The surface that the binder covers on this fungal CoA-binding domain-containing protein is formed by loops rich in glycine and proline and by the helices beside them. It offers exposed backbone, a tyrosine and a small nonpolar patch, bordered by lysines and a glutamate.

The target sequence is: MPGTPEAKTVFLRAPQFAVVGASKDQTKYGTKVLQWYLARDKTVTPVHPKEDELEGVKAVRALADLPDPSHTSVSIITNPKITLGLLEQAKALDIPSVWLQPGAEDETVIQFIKENGLEDRAIYGGPCVLVEGDGILKSVL

The starting design is a helical minibinder of 67 residues: SENLAKRIVKEFMKKMKKLVKDEEDLNRTKIYAKYLIRKYGESPYISKEDLKELERMIEEFERIMLQ

This is the structural model for those sequences.
Amino acid sequence: MPGTPEAKTVFLRAPQFAVVGASKDQTKYGTKVLQWYLARDKTVTPVHPKEDELEGVKAVRALADLPDPSHTSVSIITNPKITLGLLEQAKALDIPSVWLQPGAEDETVIQFIKENGLEDRAIYGGPCVLVEGDGILKSVL
Amino acid sequence: SENLAKRIVKEFMKKMKKLVKDEEDLNRTKIYAKYLIRKYGESPYISKEDLKELERMIEEFERIMLQ
Repeated sequence: MPGTPEAKTVFLRAPQFAVVGASKDQTKYGTKVLQWYLARDKTVTPVHPKEDELEGVKAVRALADLPDPSHTSVSIITNPKITLGLLEQAKALDIPSVWLQPGAEDETVIQFIKENGLEDRAIYGGPCVLVEGDGILKSVL
Repeated sequence: SENLAKRIVKEFMKKMKKLVKDEEDLNRTKIYAKYLIRKYGESPYISKEDLKELERMIEEFERIMLQ
């Protein structure tokens, strides 16, 4: 089953994080995920196609523009079509771990994960960092 | 573990009732609730009747939030 405790631990041990799916709307799950990282003093970069800054932090336009993609765990809160494109980029950039929040995947996304050797680096199938993240952080501190 | 699982899902649904503001986030909440039911449904301590009750709770939550 995707989303093992080990995969979640690896995800949260990263030195840096990115969030795709935050916006200026404070009520959206994606923005709450960005806020979650900031409240815990994590180094986190929002990825947004148009915004220069979200939640007081400089945003980048694409995963390729992250300061250090190969040492960044990426939280994905997007519709499945956008998620698919992000996973193609994540594979190309050697992003070590991705967390697909609830609603980010469909069957096409899941098949891509399985066919492209990403199953050991992807958390999917429903898990939510807002609910499980603090318990995992206690075990990795 | 059986009573703990039901309590976890019930408390999650109650908390999200106050936070969900639109249909997109309602859908995300339902998906996570179903994930919890699957996760605990693999436990030998959870009865089929408990799983049915939890599934009905998700349906009731959706019905209330779409009013």

All structures and effects on binding described here are computational predictions, and none is measured. Each step makes one or more substitutions in the best design so far, called the template.

At the outset, most of the contact comes from the binder's second helix, which carries Arg28, Ile31, Tyr32, Tyr35 and Arg38. From the first helix, Phe12 and Met16 rest against target Val131 and Tyr29, respectively, while binder Asp22 and Glu24 form salt bridges with target Lys28.

The first step, R28M, gives a predicted loss of binding. In the template, Arg28 lies against target Tyr29 and Pro102 and hydrogen bonds to the Pro102 backbone. Methionine is also long and flexible, but its side chain cannot donate that bond, which may account for the loss. The variant cannot be placed reliably on the target.

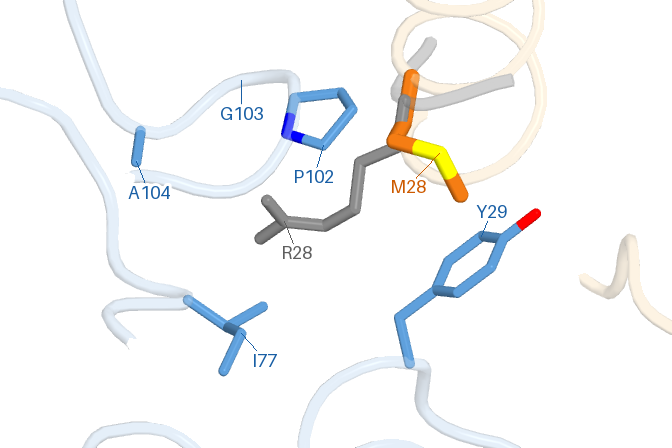
R28M is overlaid on the template pose near target Tyr29 and Pro102, with the old side chain in gray, the new one in orange and target residues in blue. Here and below, any dashes link polar atoms that lie close in one sampled model; a bond that most other predictions lack is treated as absent in the text.

In step 2, Y35F ranks lower than the template. Binder Tyr35 sits on target Gly126 and Pro127 and hydrogen bonds to target Lys8. Phenylalanine retains the ring and lacks only the hydroxyl, which suggests that this polar group matters, although the variant's own contacts are uncertain.

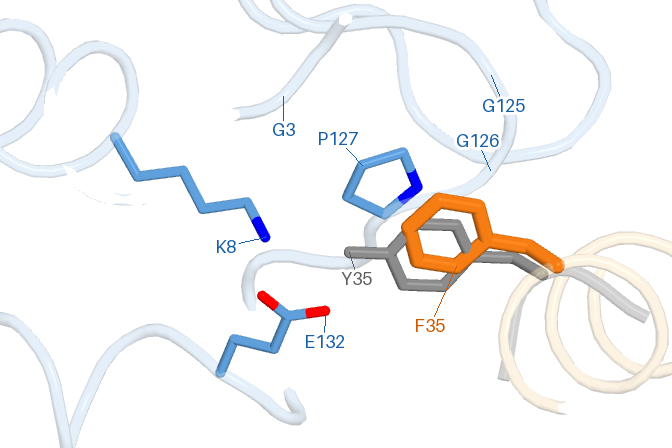
Y35F is overlaid on the template pose beside target Lys8, Gly126 and Pro127.

Step 3 introduces R28V, which is expected to reduce affinity. No dependable pose emerges, but a short, branched valine would presumably neither reach as far across target Tyr29 and Pro102 as arginine nor replace its hydrogen bond.

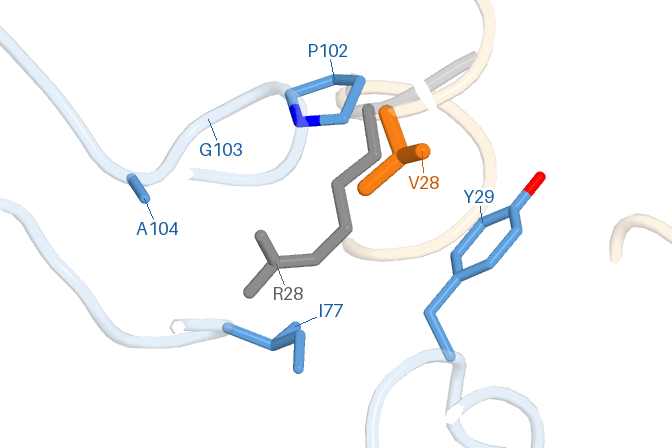
R28V is shown on the template pose with target Tyr29, Ile77 and Pro102.

With R28P in step 4, predicted binding is reduced. Proline removes the arginine side chain and, having no amide hydrogen, may also distort the second helix. How this variant would sit on the target is unresolved.

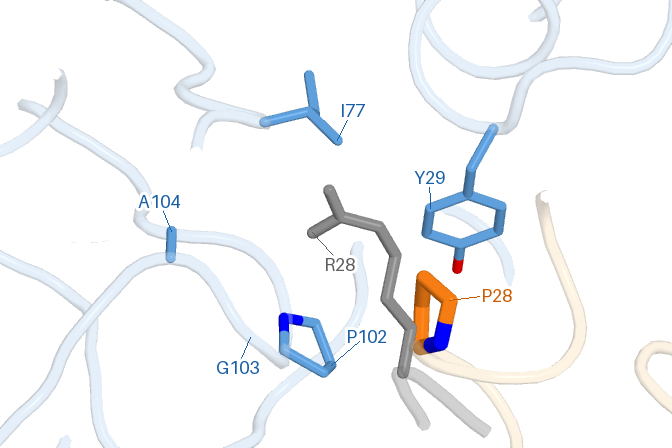
R28P is shown near target Tyr29, Pro102 and Gly103.

Step 5 combines K21S, T29R, Y35F and R38W, and yields a poorer predicted binder. In the template, binder Lys21 touches target Thr27, while binder Thr29, Tyr35 and Arg38 hydrogen bond to target Tyr29, Lys8 and the Gly125 backbone, respectively. The variant has no reliable pose. Y35F is already unfavorable alone, but the share of each substitution in this loss cannot be separated.

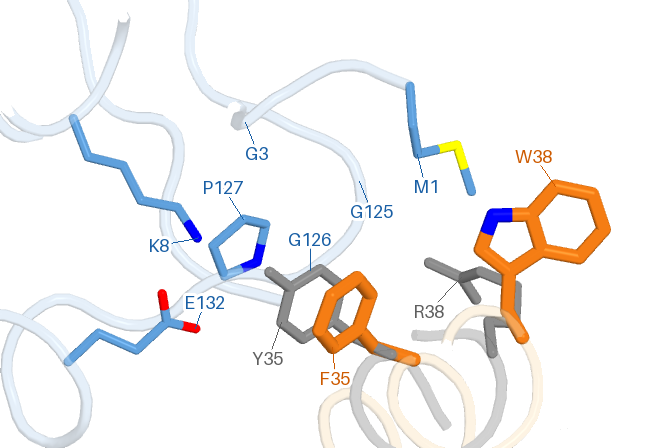
Y35F and R38W are overlaid on the template pose near target Lys8, Gly125 and Pro127.

In step 6, R28F produces a predicted loss. An aromatic ring could in principle stack on target Tyr29 or Pro102, but no well-defined complex is obtained, and nonpolar bulk appears insufficient to replace the arginine.

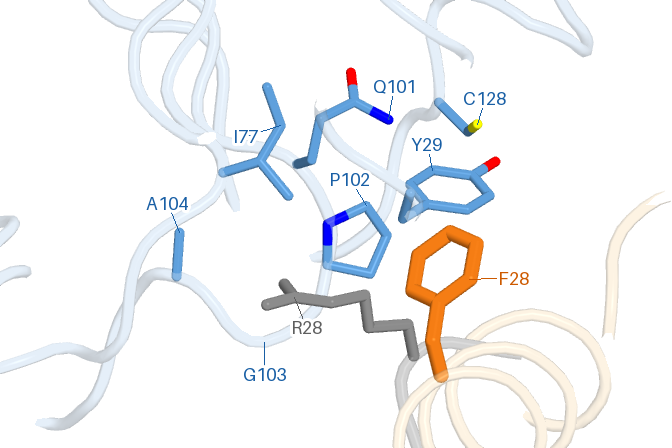
R28F is shown among target Tyr29, Ile77, Pro102 and Cys128.

Y32K, in step 7, is expected to reduce affinity. Binder Tyr32 covers target Pro102, Pro127, Cys128 and Val131 and hydrogen bonds to target Glu132. Lysine would trade a broad ring for a charge over a largely nonpolar patch, a plausible cost, though its actual placement is uncertain.

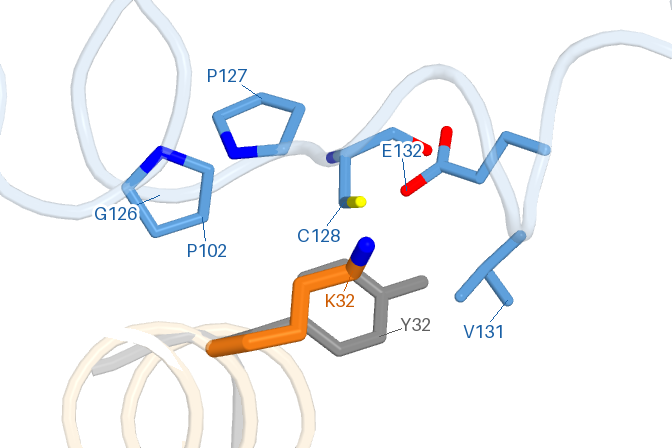
Y32K is overlaid on the template pose by target Pro102, Cys128, Val131 and Glu132.

Step 8 makes R28Y, and the variant ranks lower. Its binding geometry is undetermined. Tyrosine can donate a hydrogen bond, but its rigid ring probably cannot present the donor to the backbone of target Pro102 as the flexible arginine does.

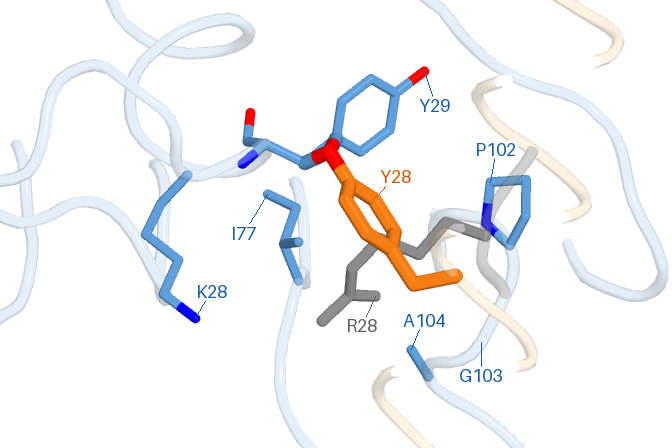
R28Y is shown with target Lys28, Tyr29 and Pro102.

In step 9, E42M reduces predicted binding. Binder Glu42 lies in a loop and has no persistent contact with the target, and the variant cannot be positioned with confidence, so the contacts do not explain the result. The starting design is still the template.

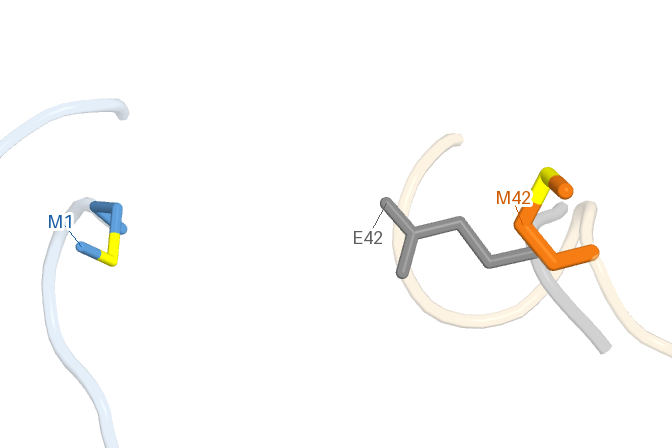
E42M is shown near target Met1.

Step 10 introduces M57E and gives a large predicted gain. Met57, in the binder's third helix, makes no stable target contact, whereas Glu57 lies against target Val131. The binder also shifts. Its Phe12, Met16 and Lys21 leave the target, its Phe61 settles on target Tyr29 and Cys128, and its Asp22 packs against target Lys28. The third helix thus takes over surface previously held by the first. The gain probably reflects this rearrangement more than any attraction between glutamate and valine. The variant becomes the template.

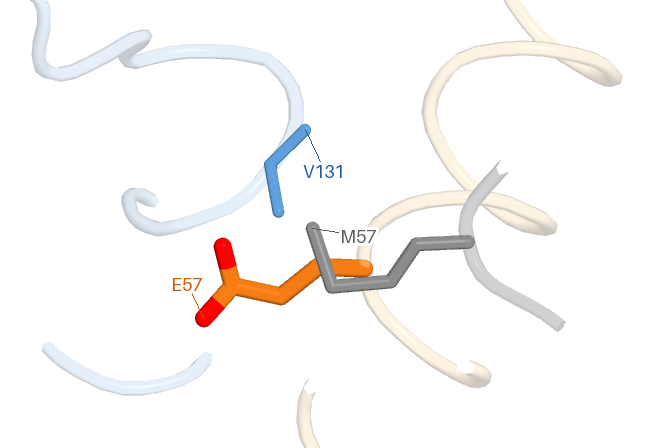
M57E is shown beside target Val131, with the earlier binder overlaid on the new pose.

With K48E in step 11, predicted binding is improved. Neither lysine nor glutamate at this third-helix position holds a contact with the target. Elsewhere, binder Ile64 comes to rest on target Tyr29, binder Asp25 loses its packing and backbone hydrogen bond with that tyrosine, and binder Asp22 loses its packing on target Lys28. The effect of the charge reversal appears indirect, and its cause is unclear. K48E is carried forward.

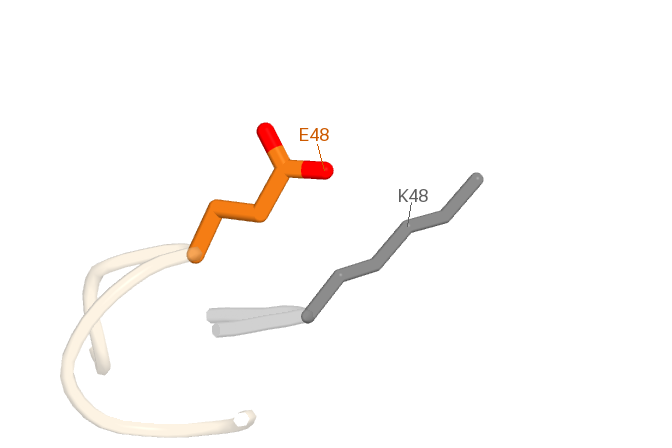
K48E is shown with no target residue close enough to draw.

In step 12, E57L ranks far lower. Unlike Glu57, the leucine does not stay on target Val131, and the pose moves. Binder Ile8, Met16 and Asp25 pick up target Glu132, Tyr29 and Lys28, respectively. Meanwhile, binder Tyr35 loses its hydrogen bond to target Lys8, binder Lys39 its salt bridge to target Glu132, and binder Glu60 its contact with target Val131. Both methionine and leucine at position 57 thus accompany poses that use the first helix. Glutamate may favor the third-helix arrangement, despite lying near the like charge of target Glu132.

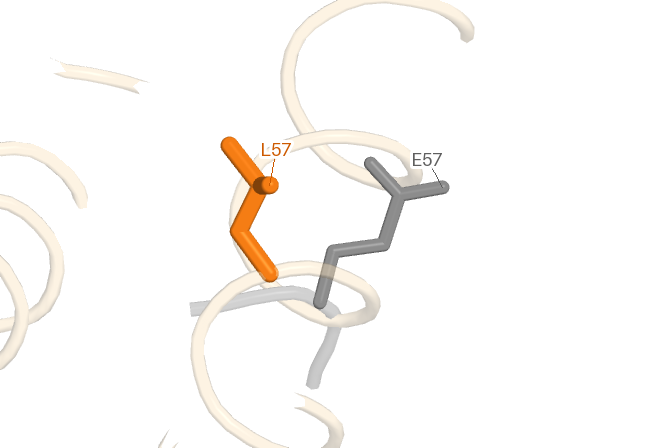
E57L is shown with the earlier binder overlaid on the new pose and no target residue near enough to draw.

Step 13, E60I, gives a large predicted loss. Binder Glu60 lies against target Val131, which would seem a suitable neighbor for isoleucine, yet the variant has no trustworthy pose. The contacts offer no explanation.

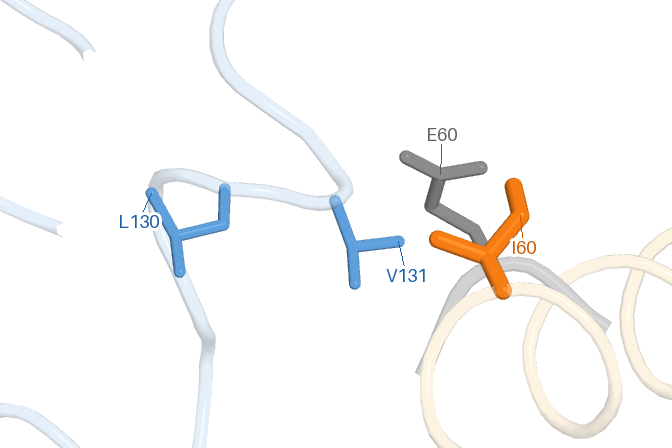
E60I is overlaid on the template pose next to target Leu130 and Val131.

Step 14 applies R28F to the current template, and predicted binding is greatly reduced. Binder Arg28 has kept its packing on target Tyr29 and Pro102 and its hydrogen bond to the Pro102 backbone through the change of pose. With phenylalanine the complex is again poorly defined, suggesting that both arrangements depend on the arginine.

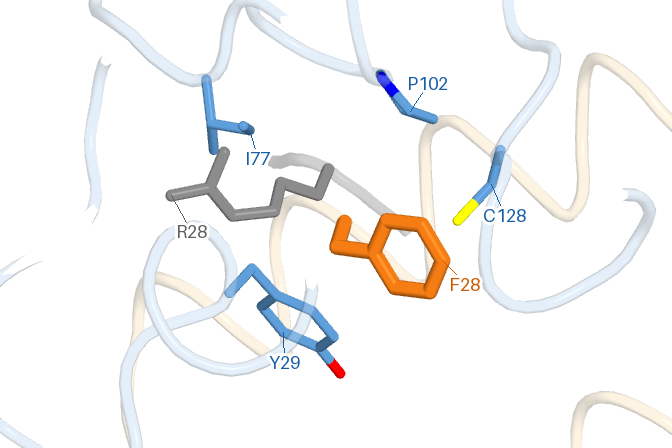
R28F is shown against target Tyr29, Ile77, Pro102 and Cys128.

In step 15, I31N makes a much poorer predicted binder. Binder Ile31 provides a nonpolar contact to target Pro102. Asparagine is polar and less inclined to form helices, which may be costly in this template, but without a reliable pose the cause remains open.

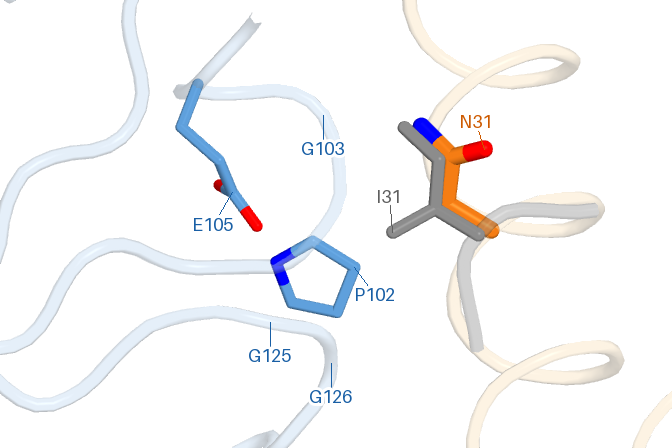
I31N is shown near target Pro102, Gly103 and Glu105.

Step 16 combines M13W, I31N, I58K and E60I, and is expected to enhance affinity. Binder Asn31 keeps the contact that isoleucine made with target Pro102 and extends it to Gly103, while binder Ile60 replaces glutamate against target Val131. Binder positions 13 and 58 have no lasting target contact before or after. I31N and E60I each cause a large predicted loss alone, so their effects evidently depend on the accompanying changes. Trp13 or Lys58 might adjust how the binder's helices fit together, but no single substitution can be credited. All four enter the template.

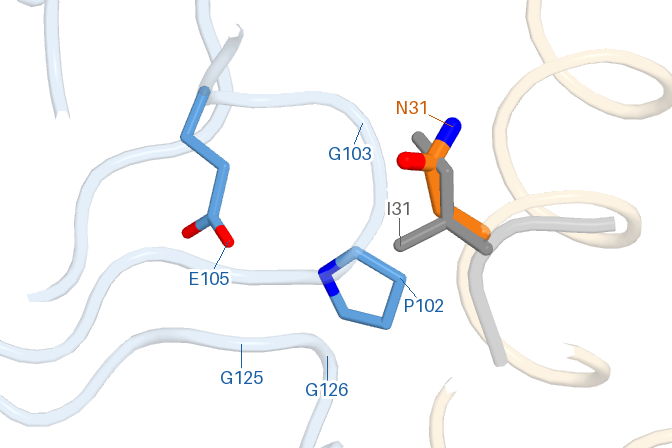
I31N is shown with target Pro102, Gly103, Gly125 and Gly126.

D22T, in step 17, brings a large predicted loss. Asp22, in the loop before the binder's second helix, forms a salt bridge with target Lys28. The neutral threonine makes no sustained contact, and binder Asn31 also loses touch with target Gly103. The charge pair probably helps to secure this edge of the interface.

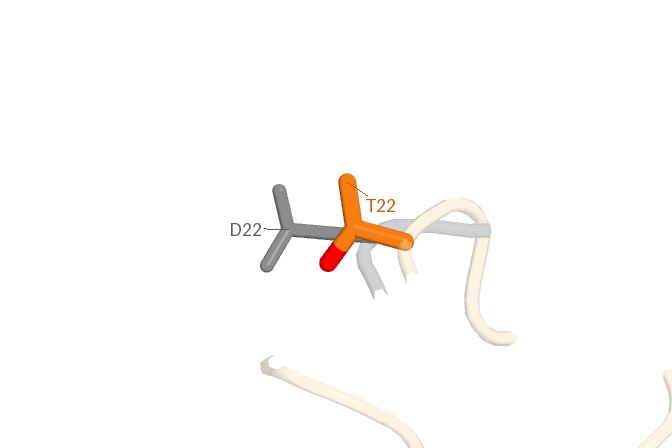
D22T is shown with the earlier binder overlaid on the new pose and no target residue within drawing range.

Step 18 combines R28F, R38Q, K39E and E57V, and ranks far lower. Binder Phe28 lies against target Tyr29, Ile77 and Gly103 but lacks the arginine's hydrogen bond to the Pro102 backbone. Binder Gln38 only grazes target Gly125, where Arg38 bonded to the backbone, and binder Glu39 gives up the salt bridge that lysine made with target Glu132. Binder Val57 retains the contact with target Val131, and binder Asp25 regains one with target Tyr29. Packing apparently fails to compensate for the lost polar interactions, although the individual costs cannot be assigned.

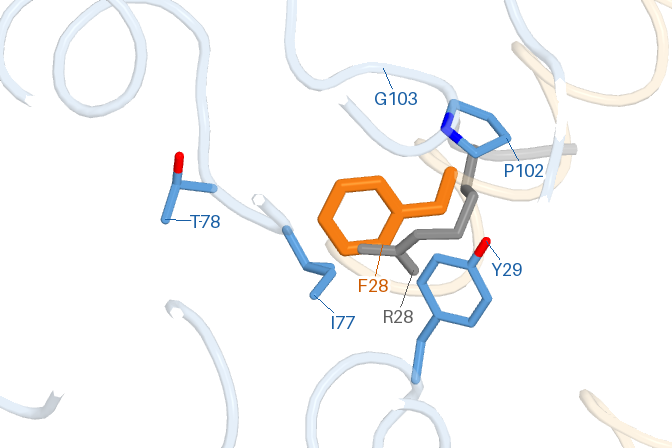
R28F is shown beside target Tyr29, Ile77, Pro102 and Gly103.

With F61L in step 19, predicted binding is essentially unchanged. Binder Phe61 covers target Cys128 and Val131, whereas leucine meets target Tyr29 and Val131. Binder Asp22 and Asp25 gain packing on target Lys28, and Asp25 hydrogen bonds to the backbone of target Tyr29. In exchange, binder Tyr35, Lys39 and Ile64 lose their contacts with target Gly125, Glu132 and Tyr29, respectively. These changes may roughly cancel, and the template keeps Phe61.

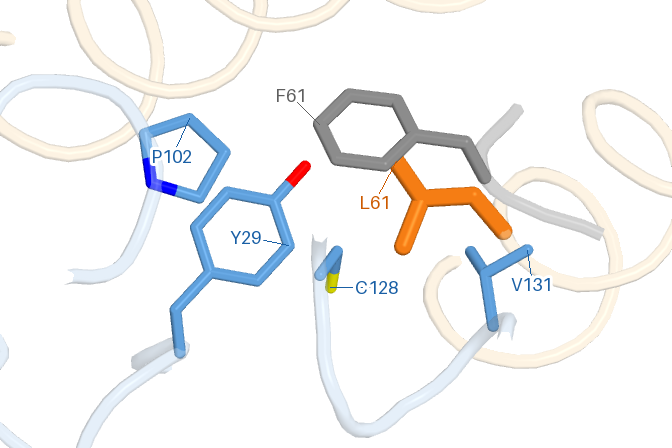
F61L is shown among target Tyr29, Cys128 and Val131.

The best design overall is therefore that of step 16, which carries M13W, I31N, K48E, M57E, I58K and E60I. It ranks far higher than the starting design, and its interface is predicted with confidence.

Its sequence is: SENLAKRIVKEFWKKMKKLVKDEEDLNRTKNYAKYLIRKYGESPYISEEDLKELEREKEIFERIMLQ

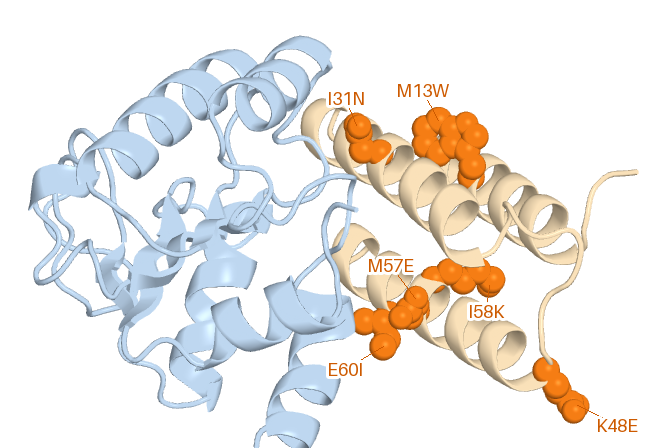
The final complex is shown with the target in pale blue, the binder in pale orange and the side chains that differ from the start as orange spheres.

Taken together, the predictions favor a binder whose second helix both packs on the target's loops and hydrogen bonds to their exposed backbone. Arginine at binder position 28, bonded to target Pro102, is preferred to every replacement tried. Tyrosine is favored over lysine at position 32, where it covers target Pro102 and Cys128, and over phenylalanine at position 35, where it bonds to target Lys8 and Glu132. An acidic residue at position 22 suits target Lys28. Binder Arg38 and Lys39, which engage target Gly125 and Glu132, also appear worth keeping, although they are changed only in combinations.

The favored pose also lays the third helix across target Tyr29, Cys128, Leu130 and Val131, using binder Glu57 and the nonpolar Ile60, Phe61, Ile64 and Met65, with leucine tolerated at position 61. The predictions argue against exchanging the polar anchors for nonpolar bulk, neutralizing Asp22, or placing methionine or leucine at position 57. They support Glu48 although it lies off the interface, and they support Asn31 and Ile60 only as part of the set that includes Trp13 and Lys58.